Client: What surface does my nanobody cover on its target, a polyketide cyclase/dehydrase/lipid transport protein from Actinomycetes?

Target: MKVITVTRATTASPETVWELFADVPGRIRWDDELESAIIEGRFGLGARGRVKLKGQPERDWEIVECVRPQRYTDRFFLPLRGTMDWAHAITPTASGCEVTFDITVAGPTAPVLRPIMRAILTRALPPTVDKLVAVAEGRVAKA

Starting nanobody: DVQLVESGGGLVQPGGSLRLSCAASESIFRKSAMAWYRQGPGEQRELVAVILNNGKTFYADSVKGRFTISRDNAKNMVYLLMSNLRPEDTAVYYCNRLNFEPWGQGTQVTVSS

Predicted structure:
């Protein structure tokens, strides 16, 4: 079930944006909701890890799609056999690229979780993507 | 550590009403989204209702218009008012923070003529 889609244009190259995604522990530089993230091994298809968001339990995730530097999808595992997929796409443009976040939920709890996640992410996701773009363009200092 | 205790279940006839209660520890309650889940005989557990810290509510389609979740932040209580009960509402009902495990013992609701 689709939750929300957010797209932003940037003058940064697709490779610059990709490296911000691939530095999983370093995502705290642009994602203010993130307390920590850990990846096991290299960033790529089938990679696994853990994430801790503010006010949320720690969660396992897996990369279920990865085509460098065009797109990848994180799958977060939820109770009651639920999943939340965060699909990321980087589409080249004449002046840089467009970055798209496309979030979906699945499983038995999805009909209730979808409107909840939409309400939360409508407020939280656009500023997060704006900060990603700012970091990619060098407008925010590297931590 | 969070302790969550469900109560208020029982046997009721179809069309009847019950109010479930959930007592939670103070330290976590006031910042958490709270949820009611249920598990019927031989069924998988399902998410029934959610209330955010700011009071906004969400419901499964099967209970919309019949169930009302509420919270009392001063008392660290969450409630589920169940109206117009049907036999399909028969389940053990569990309270927890949204998406947290493990669950408690729950409270049994049985709707039968």
């Amino acid at each position: 079930m689709k939750v929300i889609t957010v797209t932003r244009a940037t003058t940064a190259s697709p490779e610059t944006v990709w490296e911000l995604f691939a530095d999983v522990p370093g995502r705290i530089r642009w994602d203010d909701e993130l307390e920590s993230a850990i990846i096991e091994g290299r960033f790529g298809l089938g990679a696994r890890g853990r994430v801790k968001l503010k006010g949320q339990p720690e969660r396992d995730w897996e990369i279920v799609e990865c085509v460098r530097p065009q797109r990848y999808t994180d799958r977060f595992f939820l109770p009651l056999r639920g999943t939340m997929d965060w699909a990321h796409a980087i589409t080249p443009t004449a002046s840089g690229c467009e970055v798209t976040f496309d979030i979906t939920v699945a499983g038995p709890t999805a009909p209730v979780l979808r409107p909840i996640m939409r309400a939360i992410l409508t407020r939280a996701l656009p500023p997060t993507v704006d900060k990603l773009v700012a970091v990619a363009e060098g407008r925010v200092a590297k931590a | 550590d969070v302790q969550l205790v469900e109560s208020g279940g029982g046997l009721v006839q179809p069309g009847g009403s019950l109010r479930l209660s959930c007592a939670a520890s103070e330290s976590i309650f006031r910042k958490s989204a709270m949820a009611w889940y249920r598990q019927g005989p031989g069924e998988q557990r399902e998410l029934v209702a959610v209330i955010l810290n700011n009071g906004k509510t969400f419901y499964a389609d099967s209970v919309k218009g019949r169930f009302t979740i509420s919270r009392d932040n001063a008392k660290n209580m969450v409630y589920l008012l169940m109206s117009n009960l049907r036999p399909e509402d028969t389940a053990v009902y569990y309270c927890n923070r949204l998406n947290f495990e493990p669950w408690g013992q729950g409270t049994q609701v049985t709707v039968s003529s």

Consultant: It covers a hydrophobic helical stretch, including target Val112, Leu113, Pro115 and Ile116, plus patches around Pro79 and Leu80 and around Gln56 and Pro57. Numbering is sequential along each chain, without an antibody scheme. Every structure, gain and loss here is a computational estimate, not a measurement.

Client: The first round is L52F. In the binder's CDR2, Leu52 grazes target Ile116. Is this swap likely to make the binder stickier?

Consultant: No, it is predicted to be far less sticky. No reliable pose emerges, so I can only suggest that the larger, rigid ring fits poorly beside the helix. The starting design remains the running best.

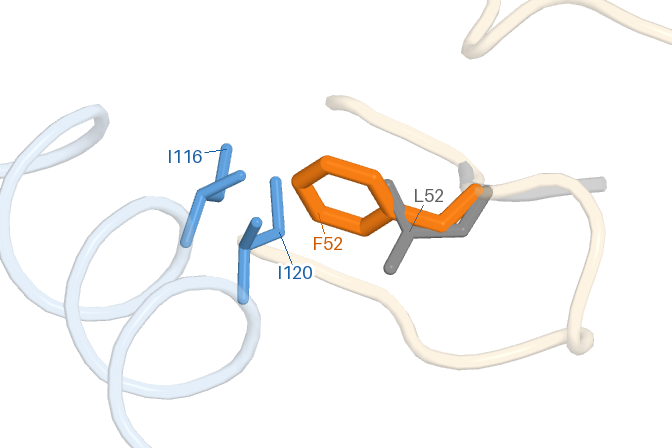
L52F laid onto the earlier pose near target Ile116 and Ile120, with the old side chain gray, the new one orange and target residues blue. These views use one predicted model apiece and draw its polar contacts as dashes; the discussion ignores those that don't recur across predictions.

Client: Binder Tyr59 brushes target Val112, while Asn99 and Glu101 in CDR3 rest against target Pro79. Should Y59S with N99P and E101D be considered a gain-of-binding variant?

Consultant: No, it is predicted to lose binding, and its placement is uncertain. Proline may constrain the loop, and the shorter serine and aspartate may lose reach, but their effects can't be separated.

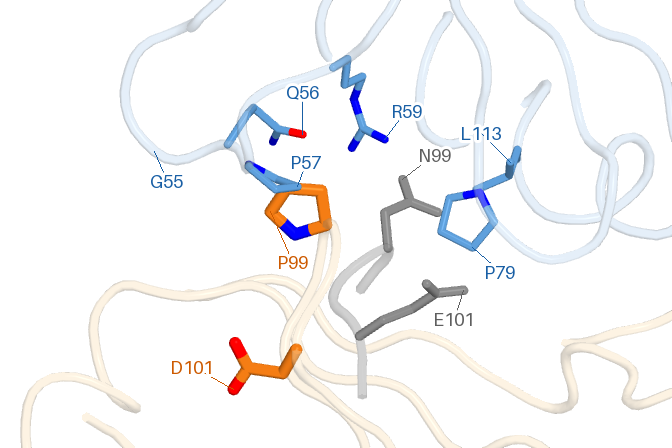
N99P and E101D overlaid on the earlier pose, near target Arg59, Pro79 and Leu113.

Client: I'm deciding whether to order N99L alone, replacing that asparagine beside target Pro79. Does it bind better or worse than the running best?

Consultant: Better; predicted binding improves, and N99L carries forward. Binder Leu99 meets target Leu113, and its backbone hydrogen-bonds to target Arg59. A nonpolar side chain probably suits the neighboring leucine better than a polar amide does.

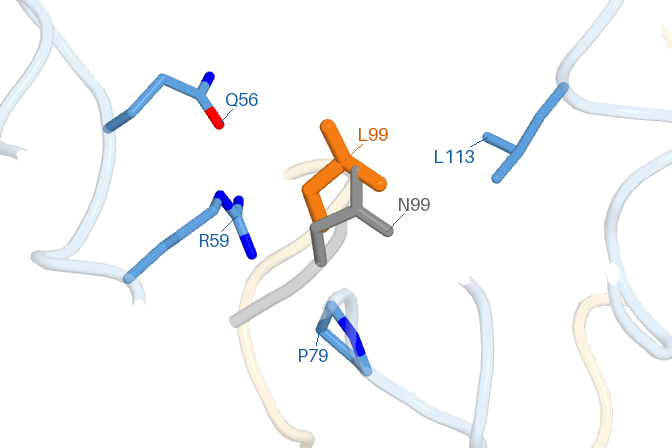
N99L with target Gln56, Arg59, Pro79 and Leu113.

Client: Next come L52A, L99N and E101A. Binder Leu52 skims target Ile116, Leu99 contacts target Arg59 and Leu113, and Glu101 meets target Pro79. Assuming this variant were built, would it beat the running best?

Consultant: Probably not; it is expected to fall far short. There is no dependable pose. Restoring asparagine undoes the previous gain, and the alanines may remove further support, though neither is tested alone.

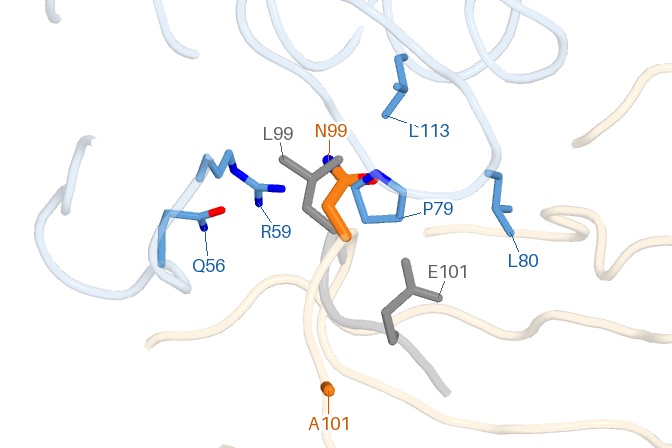
L99N and E101A laid onto the earlier pose, near target Arg59, Pro79 and Leu113.

Client: In CDR2, Phe58 lies against target Pro115 and Ile116. How should F58W be ranked against the running best?

Consultant: Far below it in predicted binding, with no trustworthy placement. Tryptophan keeps the aromatic character, so its larger size or different shape may be the trouble against this helix.

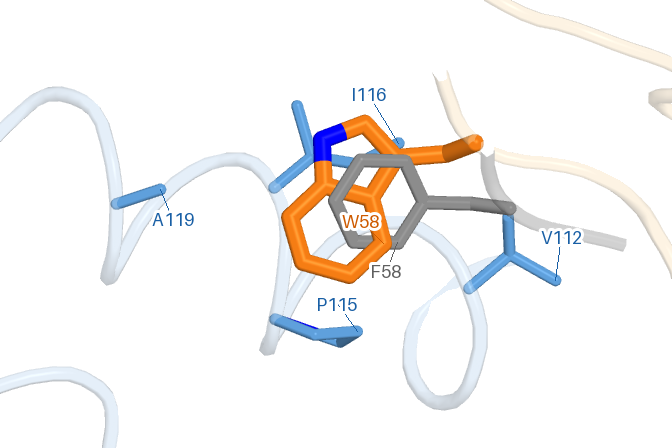
F58W with target Val112, Pro115, Ile116 and Ala119.

Client: Back to binder Leu99, which touches target Leu113 and bonds through its backbone to Arg59. Up, down, or flat: binding after L99K?

Consultant: Down sharply in the prediction, without a settled pose. Lysine would bring a positive charge close to both a hydrophobic leucine and a positive arginine, plausibly a poor match for each.

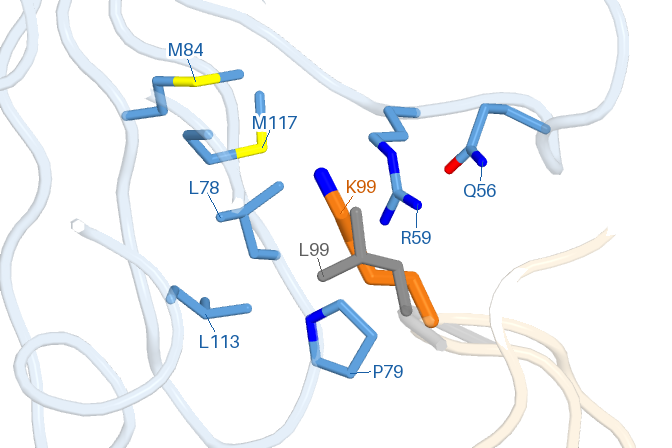
L99K overlaid on the earlier pose, near target Arg59, Leu78, Leu113 and Met117.

Client: Binder Asn54 has no lasting contact, Leu98 presses on target Leu113 and Ile116, and Leu99 meets target Arg59 and Leu113. Are N54D, L98A and L99N together likely to make the binder stickier?

Consultant: No, the modelled binder is much less sticky and can't be placed reliably. Losing both leucines probably strips hydrophobic surface from CDR3, but the shares of L98A and N54D are unknown.

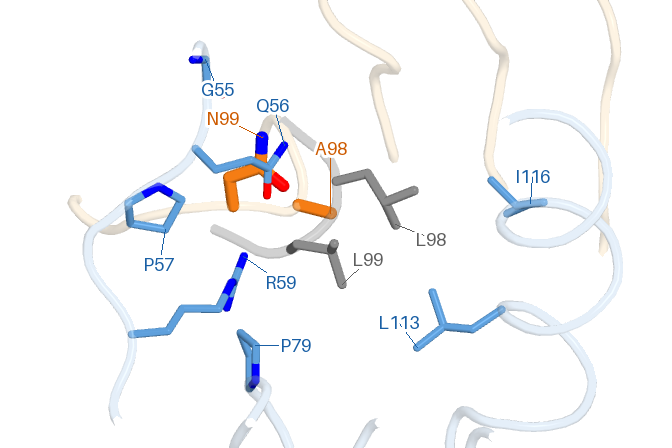
L99N and L98A laid onto the earlier pose, near target Arg59, Leu113 and Ile116.

Client: F58L replaces the binder's ring on target Pro115 and Ile116 with something smaller. Should it be considered a gain-of-binding variant?

Consultant: No, computed binding drops heavily, and the pose is uncertain. With tryptophan also failing, being hydrophobic seems insufficient here. The helix may favor a flat ring of phenylalanine's size.

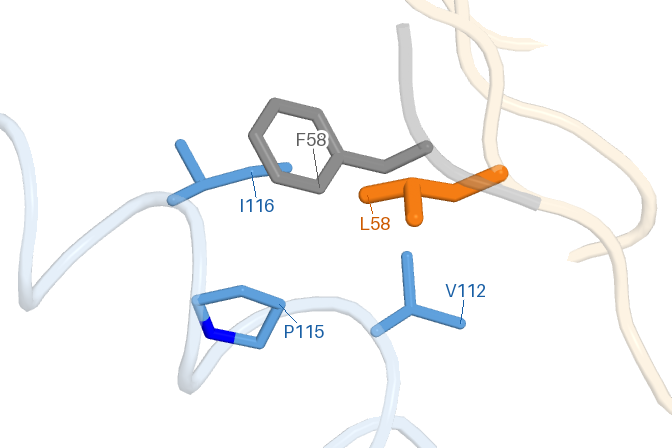
F58L with target Val112, Pro115 and Ile116.

Client: I'm weighing an order for L99R, again replacing the binder leucine beside target Arg59 and Leu113. Does it bind better or worse than the running best?

Consultant: Far worse, by prediction, so the N99L design stays. No convincing pose shows why, but the result echoes lysine and suggests that this spot disfavors a long, positively charged side chain.

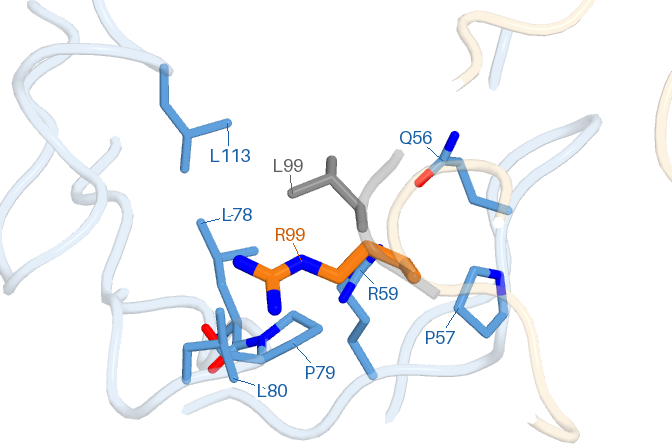
L99R overlaid on the earlier pose, near target Arg59, Leu78, Pro79 and Leu113.

Client: This round combines A33N, K56E and F100W. Binder Ala33 in CDR1 and Lys56 in CDR2 lack stable contacts, while Phe100 in CDR3 leans on target Gln56 and Pro57. If built, would it beat the running best?

Consultant: Most likely, yes; predicted binding improves, and all three swaps carry forward. Binder Glu56 forms a salt bridge with target Arg123. Trp100 lies along target Gly55, Gln56 and Pro57 and hydrogen-bonds to the Gly55 backbone. Binder Asn33 only grazes target Ile120, and framework Leu47 loses contact with target Thr109.

The charge reversal complements arginine, and tryptophan offers a ring NH that phenylalanine lacks. Either could help, but no swap is isolated.

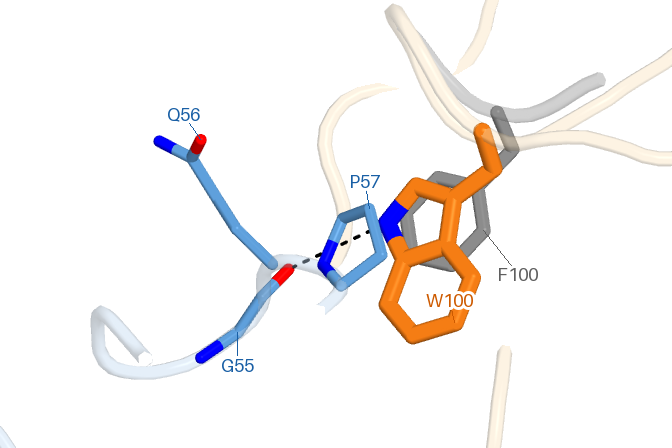
F100W with target Gly55, Gln56 and Pro57.

Client: Binder Leu99 now touches target Pro79 and Leu113, keeping its backbone bond to Arg59. Up, down, or flat: binding after L99F?

Consultant: Up, as computed, making this the running best. Binder Phe99 nestles against target Leu78, Leu113 and Met117, giving up the Arg59 bond and the Pro79 contact. Reaching further into that hydrophobic cluster apparently outweighs those losses.

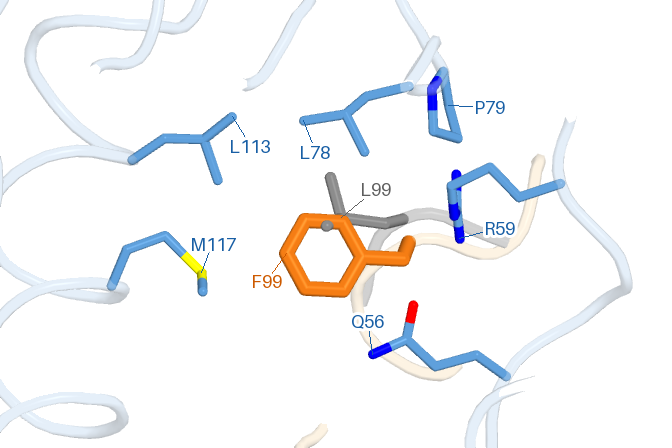
L99F with target Arg59, Leu78, Pro79, Leu113 and Met117.

Client: Val50 in CDR2 sits against target Ile116. How should V50Y rank against the running best?

Consultant: Far below it for predicted binding, with no credible pose. The small valine already reaches the helix, so there may be no room for tyrosine's ring and hydroxyl.

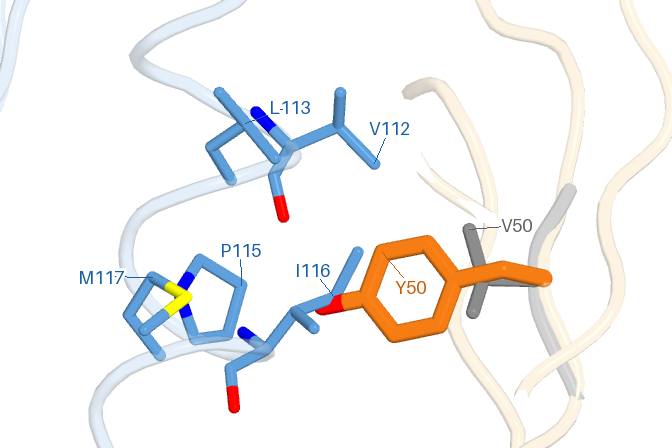
V50Y laid onto the earlier pose, near target Val112, Leu113 and Ile116.

Client: F99V replaces the binder ring that contacts target Leu78, Leu113 and Met117. Is it likely to make the binder stickier?

Consultant: No, it is expected to be far less sticky, and its position is unresolved. Valine is nonpolar but short and branched near the backbone, so it probably can't span that cluster.

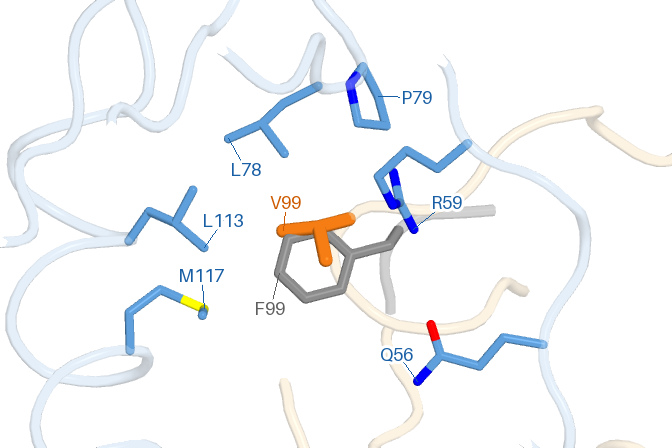
F99V with target Leu78, Leu113 and Met117.

Client: In the running best, binder Phe58 covers target Ala119 as well as Pro115 and Ile116. Should F58L count as a gain-of-binding swap in this setting?

Consultant: No, it again shows a large predicted loss. This time there is a pose: binder Leu58 keeps target Pro115 and Ile116 but misses Ala119. That supports the idea that the ring's breadth across the helix matters.

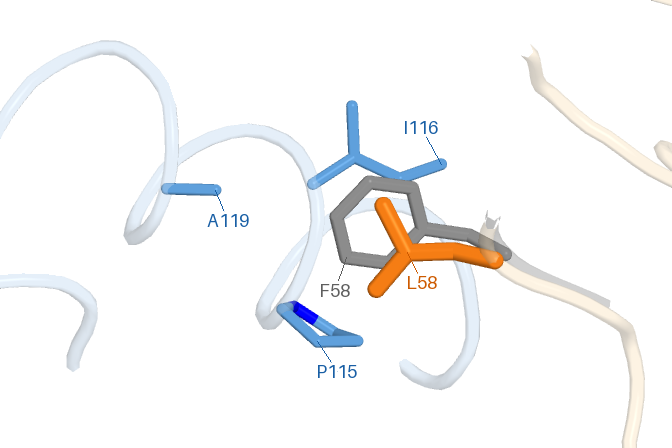
F58L with target Pro115, Ile116 and Ala119.

Client: Binder Trp100 bonds to the backbone of target Gly55 and rests on Gln56 and Pro57. If I order W100N, does it bind better or worse than the running best?

Consultant: Worse; predicted binding drops steeply. Binder Asn100 retains only target Pro57, although Phe99 picks up target Pro79. Asparagine can donate a hydrogen bond, but it seems too short to make this one or cover the loop.

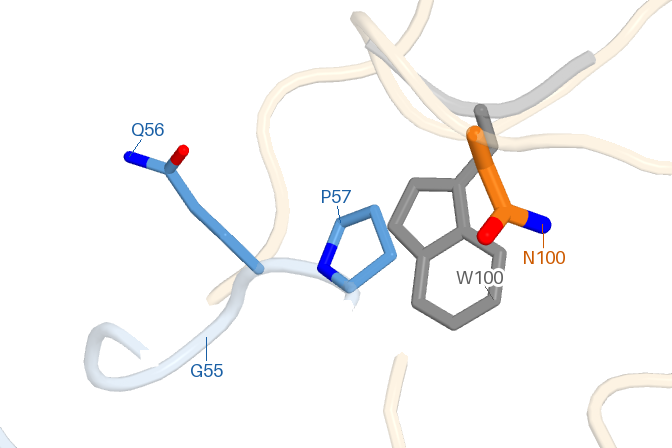
W100N with target Gly55, Gln56 and Pro57.

Client: W100I puts an aliphatic side chain in place of that tryptophan on target Gly55, Gln56 and Pro57. Assuming it were built, would it beat the running best?

Consultant: Probably not; modelled binding falls far short. Binder Ile100 also touches only target Pro57, and a new backbone hydrogen bond from Phe99 to target Arg59 doesn't compensate. Since both smaller replacements fail, one polar and one nonpolar, this loop likely prefers a broad aromatic face.

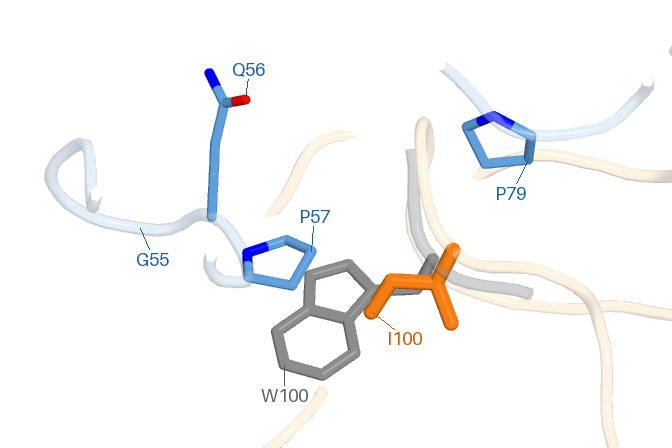
W100I with target Gly55, Gln56, Pro57 and Pro79.

Client: Binder Asn54 now brushes target Arg123, Phe58 covers target Pro115, Ile116 and Ala119, and Phe99 meets target Leu78, Leu113 and Met117. How should N54I with F58L and F99L rank against the running best?

Consultant: Far below it in computed binding. Binder Ile54 still just brushes target Arg123, Leu58 keeps only target Ile116, and Leu99 returns to target Pro79, Leu113 and the Arg59 bond. Each leucine is already predicted to be weaker than phenylalanine at its position, so they could explain the drop without any harm from N54I.

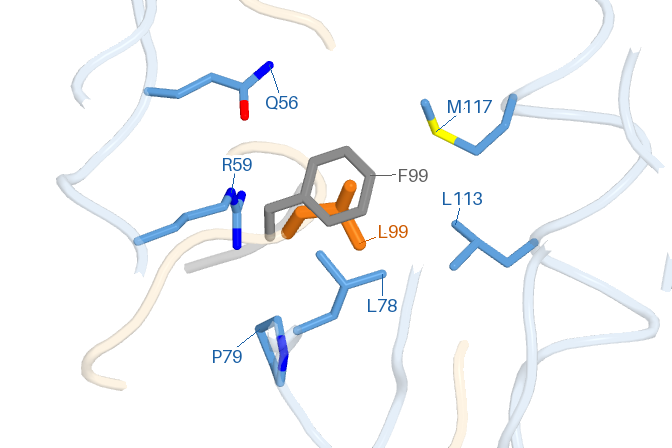
F99L with target Arg59, Leu78, Pro79, Leu113 and Met117.

Client: Which design comes out best overall?

Consultant: The one carrying A33N, K56E, N99F and F100W relative to the start. It is predicted to bind far better than the starting nanobody, and its interface is modelled with confidence.

Final nanobody: DVQLVESGGGLVQPGGSLRLSCAASESIFRKSNMAWYRQGPGEQRELVAVILNNGETFYADSVKGRFTISRDNAKNMVYLLMSNLRPEDTAVYYCNRLFWEPWGQGTQVTVSS

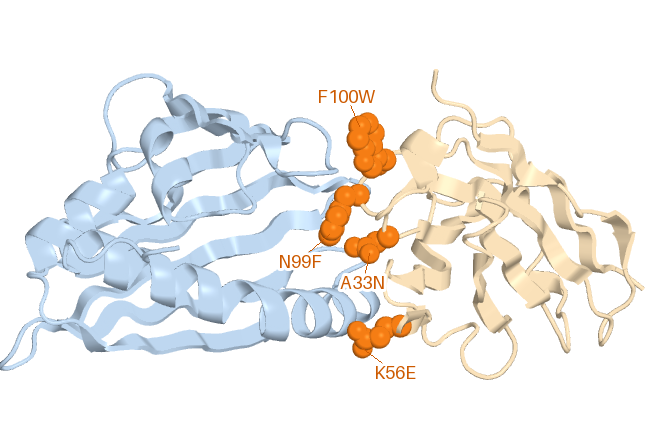
The whole final complex, with the target pale blue, the binder pale orange and side chains that differ from the start as orange spheres.

Client: So what does this target want from a binder?

Consultant: The predictions favor three aromatic anchors on the binder: Phe58 across target Pro115, Ile116 and Ala119; Phe99 against target Leu78, Leu113 and Met117; and Trp100 along the target loop from Gly55 to Pro57. An acidic binder Glu56 facing target Arg123 also looks suitable, though Glu56 and Trp100 improve on the original residues only as part of a group with Asn33.

Around these, binder Val50 and Leu52 supply compact hydrophobic contacts with target Ile116 and Ile120, and binder Glu101 meets target Pro79. The framework adds Tyr37 and Arg45 on target Leu80 and Leu47 on target Val112, none of them tested by a swap.

On the binder, the predictions argue against bulky rings at 50 and 52, leucine or tryptophan at 58, positive, polar or short side chains at 99, and smaller nonaromatic ones at 100. They favor hydrophobic side chains sized to each patch, since extra bulk helps at one position and hurts at another.